A nanobody against a NIPSNAP domain

A phenylalanine on a helix is the landmark of this site on our target, a NIPSNAP domain-containing protein from a Dehalococcoidia bacterium. Around it lie charged helical residues and strands bearing hydrophobic side chains. Every structure and outcome here is computed, and none has been measured.

The target: MECRAPWNWQIVRRCGWLRMILMRTGEQSLKLKELKIKEKTMVAQIRTYTINKGMMDSWLELFDKEIRPVHEGLGIPIVSTYVSADGADFVWIRTFATAEEIPDKEAAYFASDGRKALGSKPTDHIAKMDVRLVEEVLQTAE

The starting nanobody: QVQLVESGGGLVQPGRSLRLSCAASGYKFDLLPFAWYRQAPGKQRELVASIFPLDYTKYADSVKGRFTISRDNGKNTVYLQMNSLKPEDTAVYYCNVPGEDYWGQGTQVTVSS

Here is the predicted structure of the unmutated complex.
């Protein structure tokens, strides 16, 4: 969209709002007003899996050797993994560039050869799944 | 082990609606994706709609705005609500767990005046 010159470049707003501002220098056309739009915010899923009793070690091996590489190959970063203090829950965080890409990434994951090869193994380990979608706010340095 | 049973098909006039059901057994239902496919005579099976864990959905362009995929985790059942049906929607409809090679017999939908 072009309203007025000169050209200015985008500022992305939180909540996925995006606006591009173009300026043309040296032309007699309309000038585009510079707009400050907050940059699009990366989102994460905080995923809590209650693992069936006695299966945590098997789950950790399955996750590290099979599930994680499939996610990484599809461009779905896994930021961190944890086991709860009572040993019952596996907690992990994966990220997406936007919330809007999640359906496409889920479709790619479940269609991937790596996920197909696992069959029912992931669901055989998981008693319960809880997921919270969160937005990145205070970025940590170093 | 795992079984998917489709139902709810029938003969209907153009512009009418149908709701298809897919009953799943032997599954950790809320952890799995489900999809509806259809196959018209002489054509390849095509993806119609998908539902993923946490109810993320995707639709084929040809059905977007007319069809709605949903599920009831308490009943282990996936639904396809088909509104504004067209003769082009005539096919056998199958449900499936994407990534697993389980196919039922399907349910016939015929849209005809």
């Amino acid at each position: 969209m072009e309203c007025r010159a000169p050209w200015n470049w985008q500022i992305v707003r939180r909540c996925g709002w995006l606006r591009m501002i173009l300026m043309r220098t040296g032309e007699q056309s309309l000038k585009l007003k510079e707009l400050k739009i907050k940059e699009k915010t990366m989102v994460a899923q905080i995923r809590t899996y209650t693992i069936n009793k006695g299966m945590m070690d098997s789950w950790l091996e399955l996750f590290d050797k099979e599930i994680r590489p499939v996610h990484e190959g599809l461009g779905i970063p896994i930021v961190s993994t944890y086991v709860s203090a009572d040993g019952a829950d596996f907690v992990w965080i994966r990220t997406f560039a936007t919330a809007e890409e999640i359906p496409d990434k889920e479709a790619a994951y479940f269609a991937s050869d790596g996920r197909k090869a696992l069959g029912s193994k992931p669901t055989d380990h998981i008693a319960k799944m809880d997921v919270r979608l969160v937005e990145e706010v205070l970025q940590t340095a170093e | 082990q795992v079984q998917l049973v489709e139902s709810g098909g029938g003969l209907v006039q153009p512009g009418r609606s149908l709701r298809l059901s897919c009953a799943a057994s032997g599954y950790k239902f809320d952890l799995l994706p489900f999809a509806w496919y259809r196959q018209a005579p002489g054509k390849q099976r095509e993806l119609v709609a998908s539902i993923f864990p946490l109810d993320y959905t995707k639709y084929a362009d040809s059905v977007k705005g007319r069809f709605t995929i949903s599920r009831d985790n308490g009943k282990n059942t996936v639904y396809l609500q088909m509104n504004s049906l067209k003769p082009e929607d005539t096919a056998v409809y199958y449900c499936n767990v994407p990534g697993e090679d389980y196919w039922g017999q399907g349910t016939q939908v015929t849209v005809s005046s």

Numbering is sequential along each chain, without an antibody scheme. Our landmark is target Phe110, and the binder initially meets it with Pro33 in CDR1 and Phe52 and Pro53 in CDR2. Mutations are always in the binder, and each variant is compared with the baseline, the best design so far.

1. We begin in CDR2 with Phe52Val + Lys58Phe. Phe52 lies against target Glu106, Ala107 and Phe110, while Lys58 touches target Pro103 and forms a salt bridge with Asp104. The variant is predicted to underperform the baseline by far, with no reliable pose. Losing either the ring or the charge could be responsible.

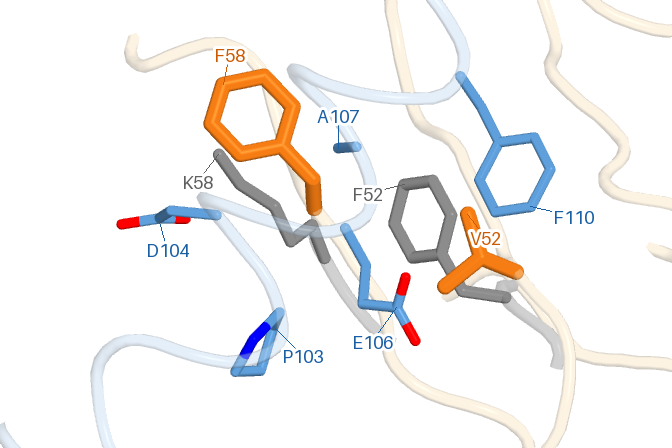
Phe52Val + Lys58Phe near target Pro103, Asp104, Glu106, Ala107 and Phe110, with old side chains gray, new ones orange and target residues blue. Here and below, any dashes link polar atoms that lie close in one sampled model; the text follows the consensus of the predictions, so the two can differ.

2. Leu32Pro + Pro33Ile alters CDR1, where Leu32 contacts target Thr123 and Pro33 meets Phe110. Probably, this leaves the binder holding the target much less tightly. No convincing complex emerges. Shifting a proline may reshape the loop, though we cannot separate the two mutations.

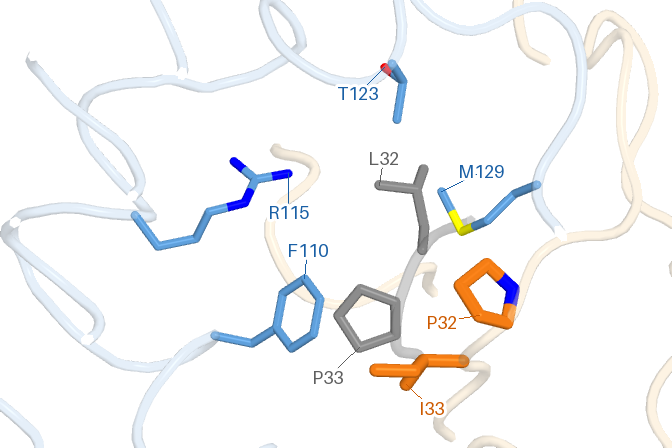
Leu32Pro + Pro33Ile near target Phe110, Arg115, Thr123 and Met129.

3. Next is Lys28Arg + Pro53Ile, at CDR1 and CDR2 residues touching target Thr123 and Phe110 respectively. This form is predicted to grip about as tightly, so the baseline stays. Arg28 hydrogen-bonds to the backbone of target Thr123, and Ile53 reaches Met129 and Val131. Binder Pro98 gains Phe110 while Leu31 loses Thr123, so gains and losses may cancel.

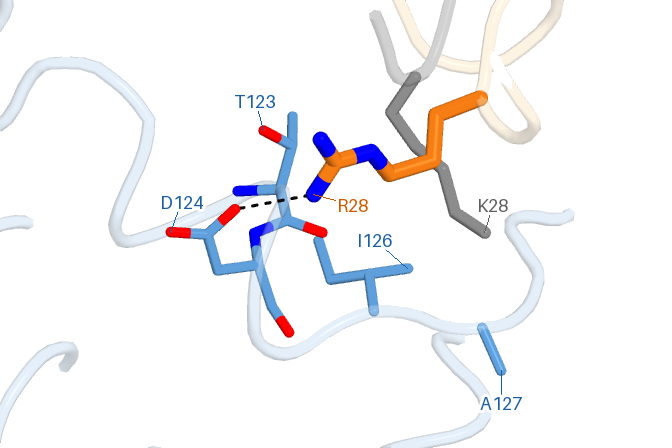
Lys28Arg near target Thr123, Asp124, Ile126 and Ala127.

4. Leu31Ile + Leu32His changes CDR1 neighbors that both touch target Thr123, with Leu31 also against Ile126 and Met129. For predicted binding, the pair is beneficial, and it becomes the baseline. Ile31 keeps those contacts and adds target Lys128, while His32 stays on Thr123. Elsewhere, binder Leu54 gains Leu133, and Pro98 gains Phe110 as Pro53 leaves it. The binder may be seated better, through either mutation or both.

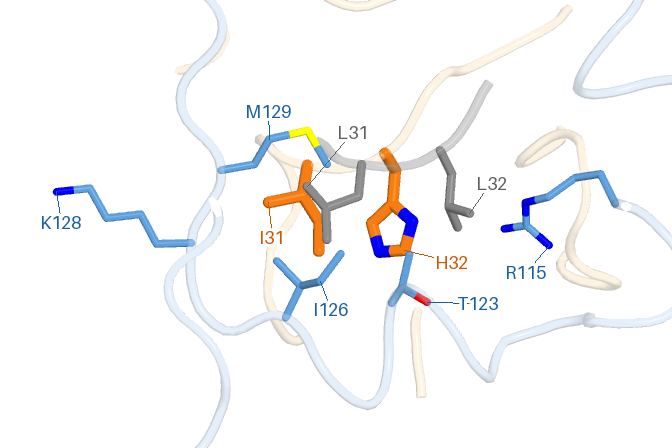
Leu31Ile + Leu32His near target Arg115, Thr123, Ile126, Lys128 and Met129.

5. Phe52His + Pro98Ser replaces two residues resting on target Phe110, one in CDR2 and one in CDR3. Adding these mutations is expected to make binding much weaker. The variant has no dependable pose. Both replacements are more polar, which plausibly suits that hydrophobic ring poorly.

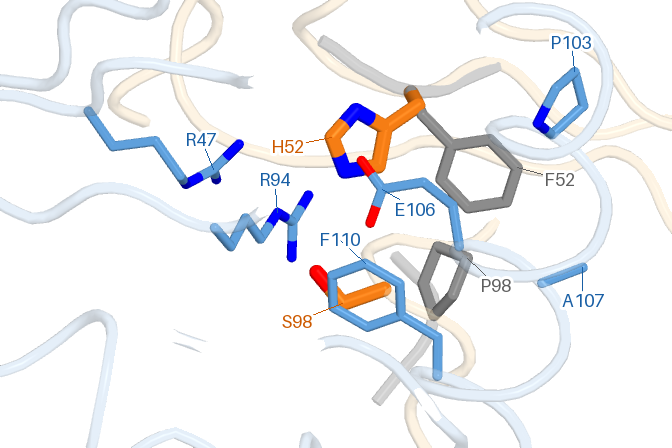
Phe52His + Pro98Ser laid onto the baseline's pose, near target Arg47, Glu106, Ala107 and Phe110.

6. Asp30Glu lengthens a CDR1 side chain that has no lasting contact with the target. It is predicted to roughly match the baseline, which we keep. Glu30 finds no partner either, presumably explaining the indifference, although binder Ile31 slips off Lys128 and Leu54 off Leu133.

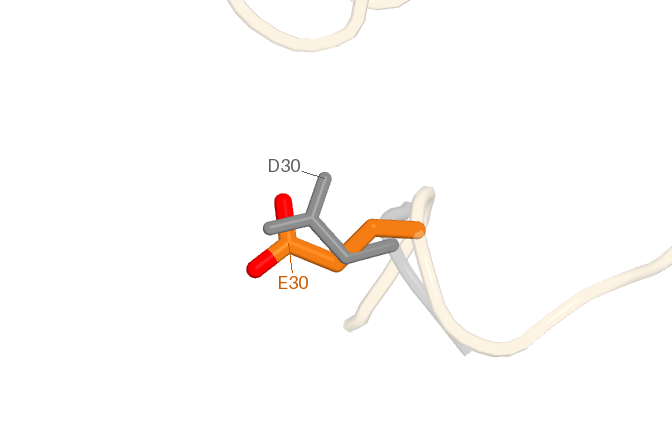
Asp30Glu, with no target residue close enough to draw.

7. Now consider Ile31Thr + Tyr56Phe. Ile31 sits against target Thr123, Ile126, Lys128 and Met129, and Tyr56 in CDR2 covers Ile102 and Pro103. Probably, the pair leaves binding far looser. Phe56 preserves its contacts, but Thr31 retains only Met129, now with a hydrogen bond to its backbone. Binder Lys28 loses hydrogen bonds to the backbone of Thr123 and Ile126, and Lys58 leaves Pro103. Reduced hydrophobic packing at position 31 is the likelier cause.

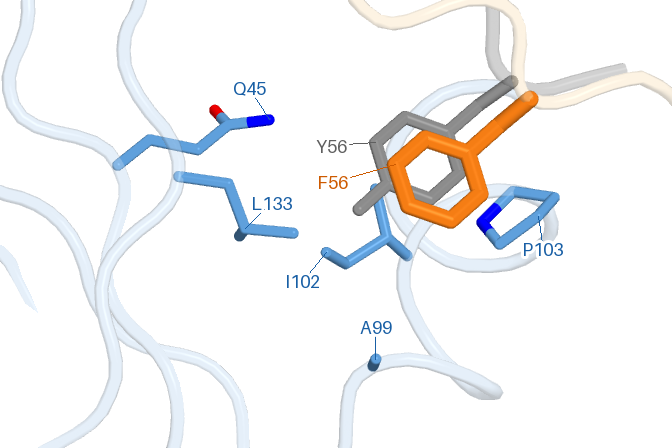
Tyr56Phe near target Gln45, Ile102, Pro103 and Leu133.

8. Pro53Ala stands alone, at a CDR2 residue that now only grazes target Arg47, Glu106, Met129 and Val131. The Ala53 form is predicted to grip more tightly, and we carry it forward. Alanine settles against Val131, perhaps because removing the proline ring lets the loop adjust. Isoleucine also reached Val131 without a net gain, but it came with another mutation.

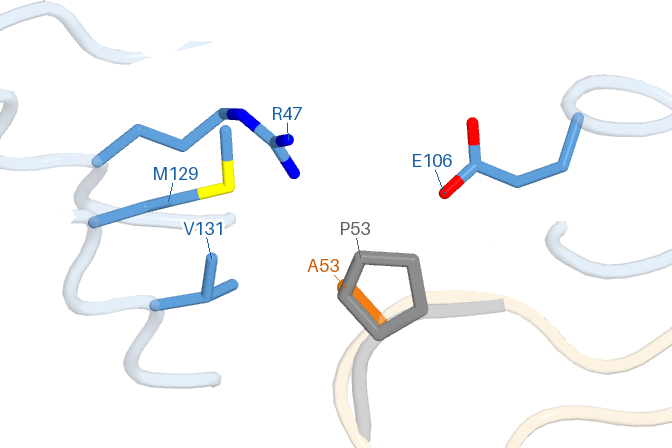
Pro53Ala near target Arg47, Glu106, Met129 and Val131.

9. Phe52Leu + Gly99Ala changes the ring lying on the target helix and a CDR3 glycine whose backbone hydrogen-bonds to target Arg115. For predicted binding, this is very harmful. Leu52 keeps the old contacts and adds Pro103, and binder Ala53 gains a backbone hydrogen bond to Glu106. Ala99 touches Phe110 and Arg115, but glycine's hydrogen bond is gone. That loss, or the missing aromatic ring, may outweigh the additions.

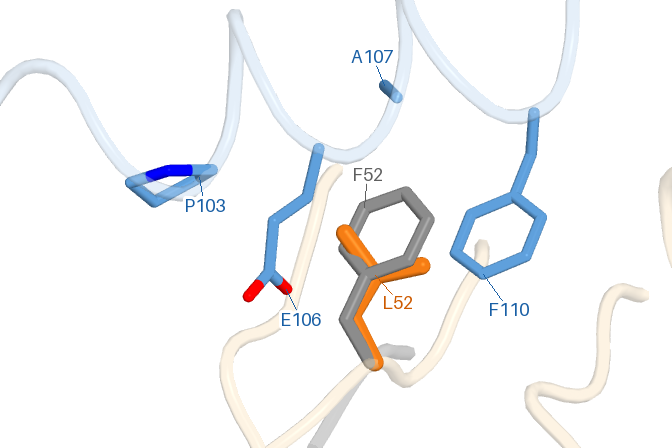
Phe52Leu near target Pro103, Glu106, Ala107 and Phe110.

10. Leu54Tyr changes the CDR2 residue nestled against Val131 and Leu133 on a target strand. Adding it should, by prediction, weaken binding greatly. No credible pose is found. The mutation comes alone, so the effect belongs to it: tyrosine is probably too bulky or too polar for this patch.

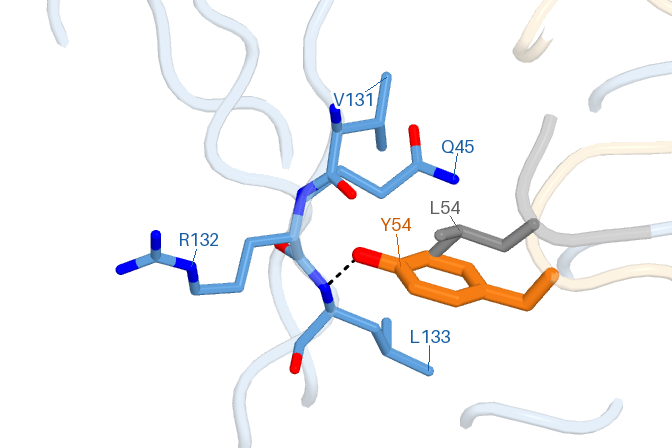
Leu54Tyr near target Gln45, Val131, Arg132 and Leu133.

11. Ile31Thr + Pro33Leu alters the CDR1 contacts with the target stretch from Thr123 to Met129 and with Phe110. The variant is predicted to fall far short of the baseline, and its placement is uncertain. Threonine at 31 has now fared badly with two different partners, which raises suspicion without clearing Leu33.

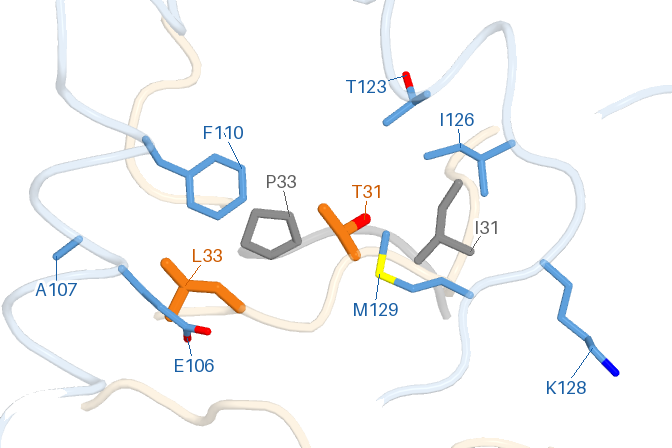
Ile31Thr + Pro33Leu near target Phe110, Thr123, Ile126, Lys128 and Met129.

12. Phe52Leu + Tyr102Ser pairs the residue on target Glu106, Ala107 and Phe110 with a binder CDR3 tyrosine that merely brushes target Ser120. Probably, the binder now holds on much less tightly. No trustworthy pose appears. Losing Phe52 is the recurring suspect, though the tyrosine could also support its own loop.

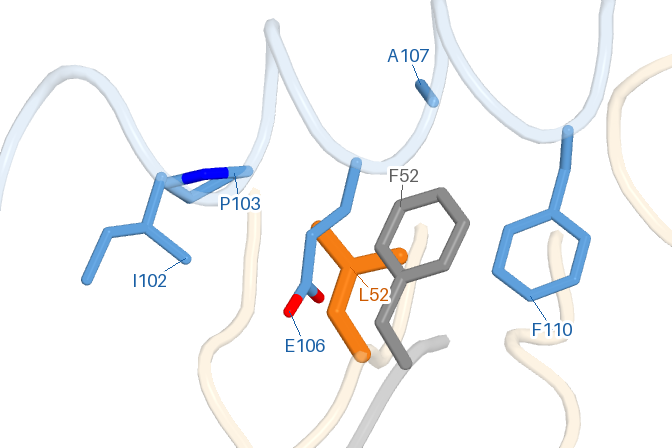
Phe52Leu near target Ile102, Pro103, Glu106, Ala107 and Phe110.

13. In Tyr27Phe + Tyr56Leu, CDR1's Tyr27 has no persistent target contact, while Tyr56 rests on target Ile102 and Pro103. This form is predicted to grip more tightly and becomes the baseline. Phe27 remains out of contact, and Leu56 keeps only Ile102. Binder His32 gains a hydrogen bond to Thr123, while Lys28 gives up its bonds to the target backbone. These contacts do not clearly explain the gain.

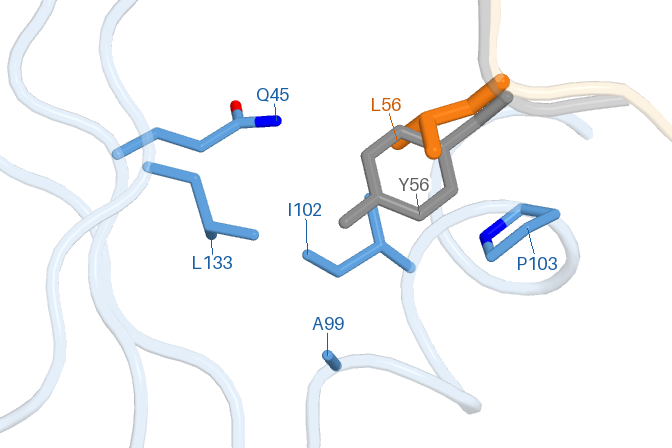
Tyr56Leu near target Gln45, Ile102, Pro103 and Leu133.

14. Lys28Gln + Gly99Phe replaces a lysine now lying against target Ala127 and the glycine bonded to Arg115. For predicted binding, the pair is severely harmful, leaving no reliable pose. As with alanine, a side chain at 99 may disturb the backbone's approach to Arg115, although Gln28 could contribute.

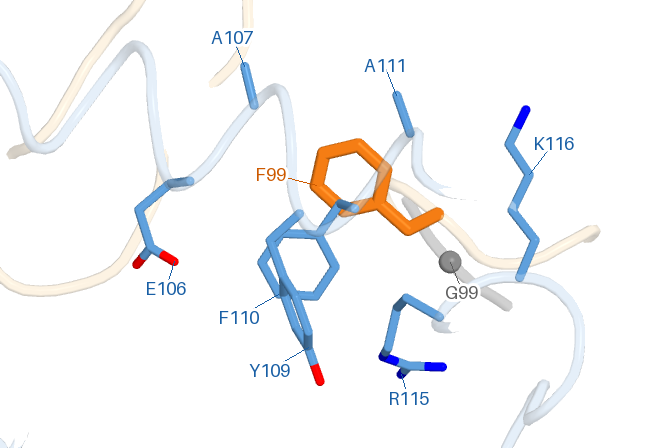
Gly99Phe laid onto the baseline's pose, near target Phe110, Ala111, Arg115 and Lys116.

15. Lys58Arg changes the CDR2 residue that touches target Pro103 and Ala107 and pairs with Asp104. Adding it is expected to make little difference to binding, and the baseline stands. Arginine preserves the packing and the salt bridge, suggesting that either long, positive side chain serves.

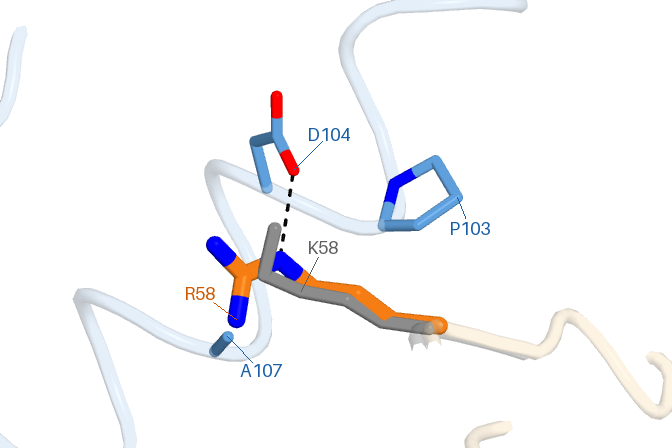
Lys58Arg near target Pro103, Asp104 and Ala107.

16. Pro33Asp introduces a charge where CDR1 meets target Phe110. It is predicted to be about level with the baseline, so proline stays. Asp33 still touches Phe110 and comes near the like-charged Glu106, apparently at little net cost. Proline itself therefore seems dispensable here.

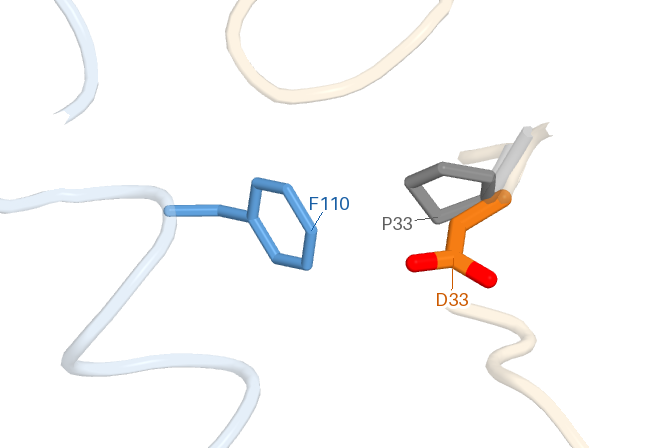
Pro33Asp beside target Phe110.

The best design is variant 13, which carries Tyr27Phe + Leu31Ile + Leu32His + Pro53Ala + Tyr56Leu. It has a confidently modelled interface and is predicted to bind far better than the start.

Its sequence: QVQLVESGGGLVQPGRSLRLSCAASGFKFDIHPFAWYRQAPGKQRELVASIFALDLTKYADSVKGRFTISRDNGKNTVYLQMNSLKPEDTAVYYCNVPGEDYWGQGTQVTVSS

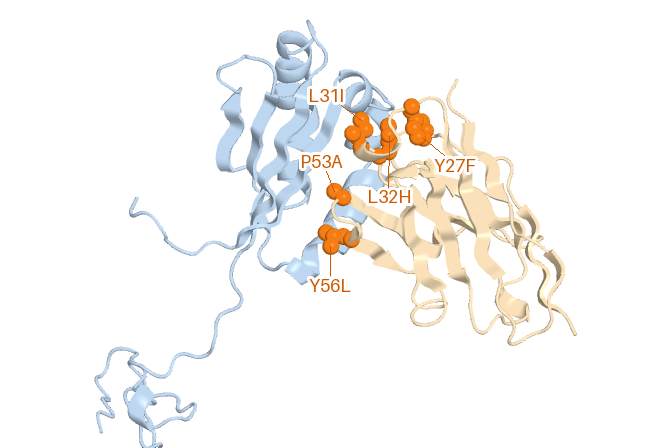
The final complex, with the target pale blue, the binder pale orange and side chains that differ from the start as orange spheres.

So what does this target want? Around its Phe110, the predictions favor Phe52 and Pro98 on the binder, though neither was mutated alone. On the target's strands, they favor compact hydrophobic residues: Ile31 against Met129 and its neighbors, Ala53 against Val131, and Leu54 against Val131 and Leu133. Leu56 covers target Ile102, so an aromatic ring seems unnecessary there.

Polar contacts complete the modelled interface. Lysine or arginine at binder position 58 pairs with target Asp104, and His32 hydrogen-bonds to Thr123. The backbone of binder Gly99 bonds to target Arg115, which also forms a salt bridge with the never-mutated binder Glu100.

The predictions argue most directly against tyrosine at 54. On evidence from paired mutations, they also discourage replacing Phe52, placing threonine at 31 or adding a side chain at 99. Glutamate at 30 and aspartate at 33 appear tolerated, but bring no predicted gain.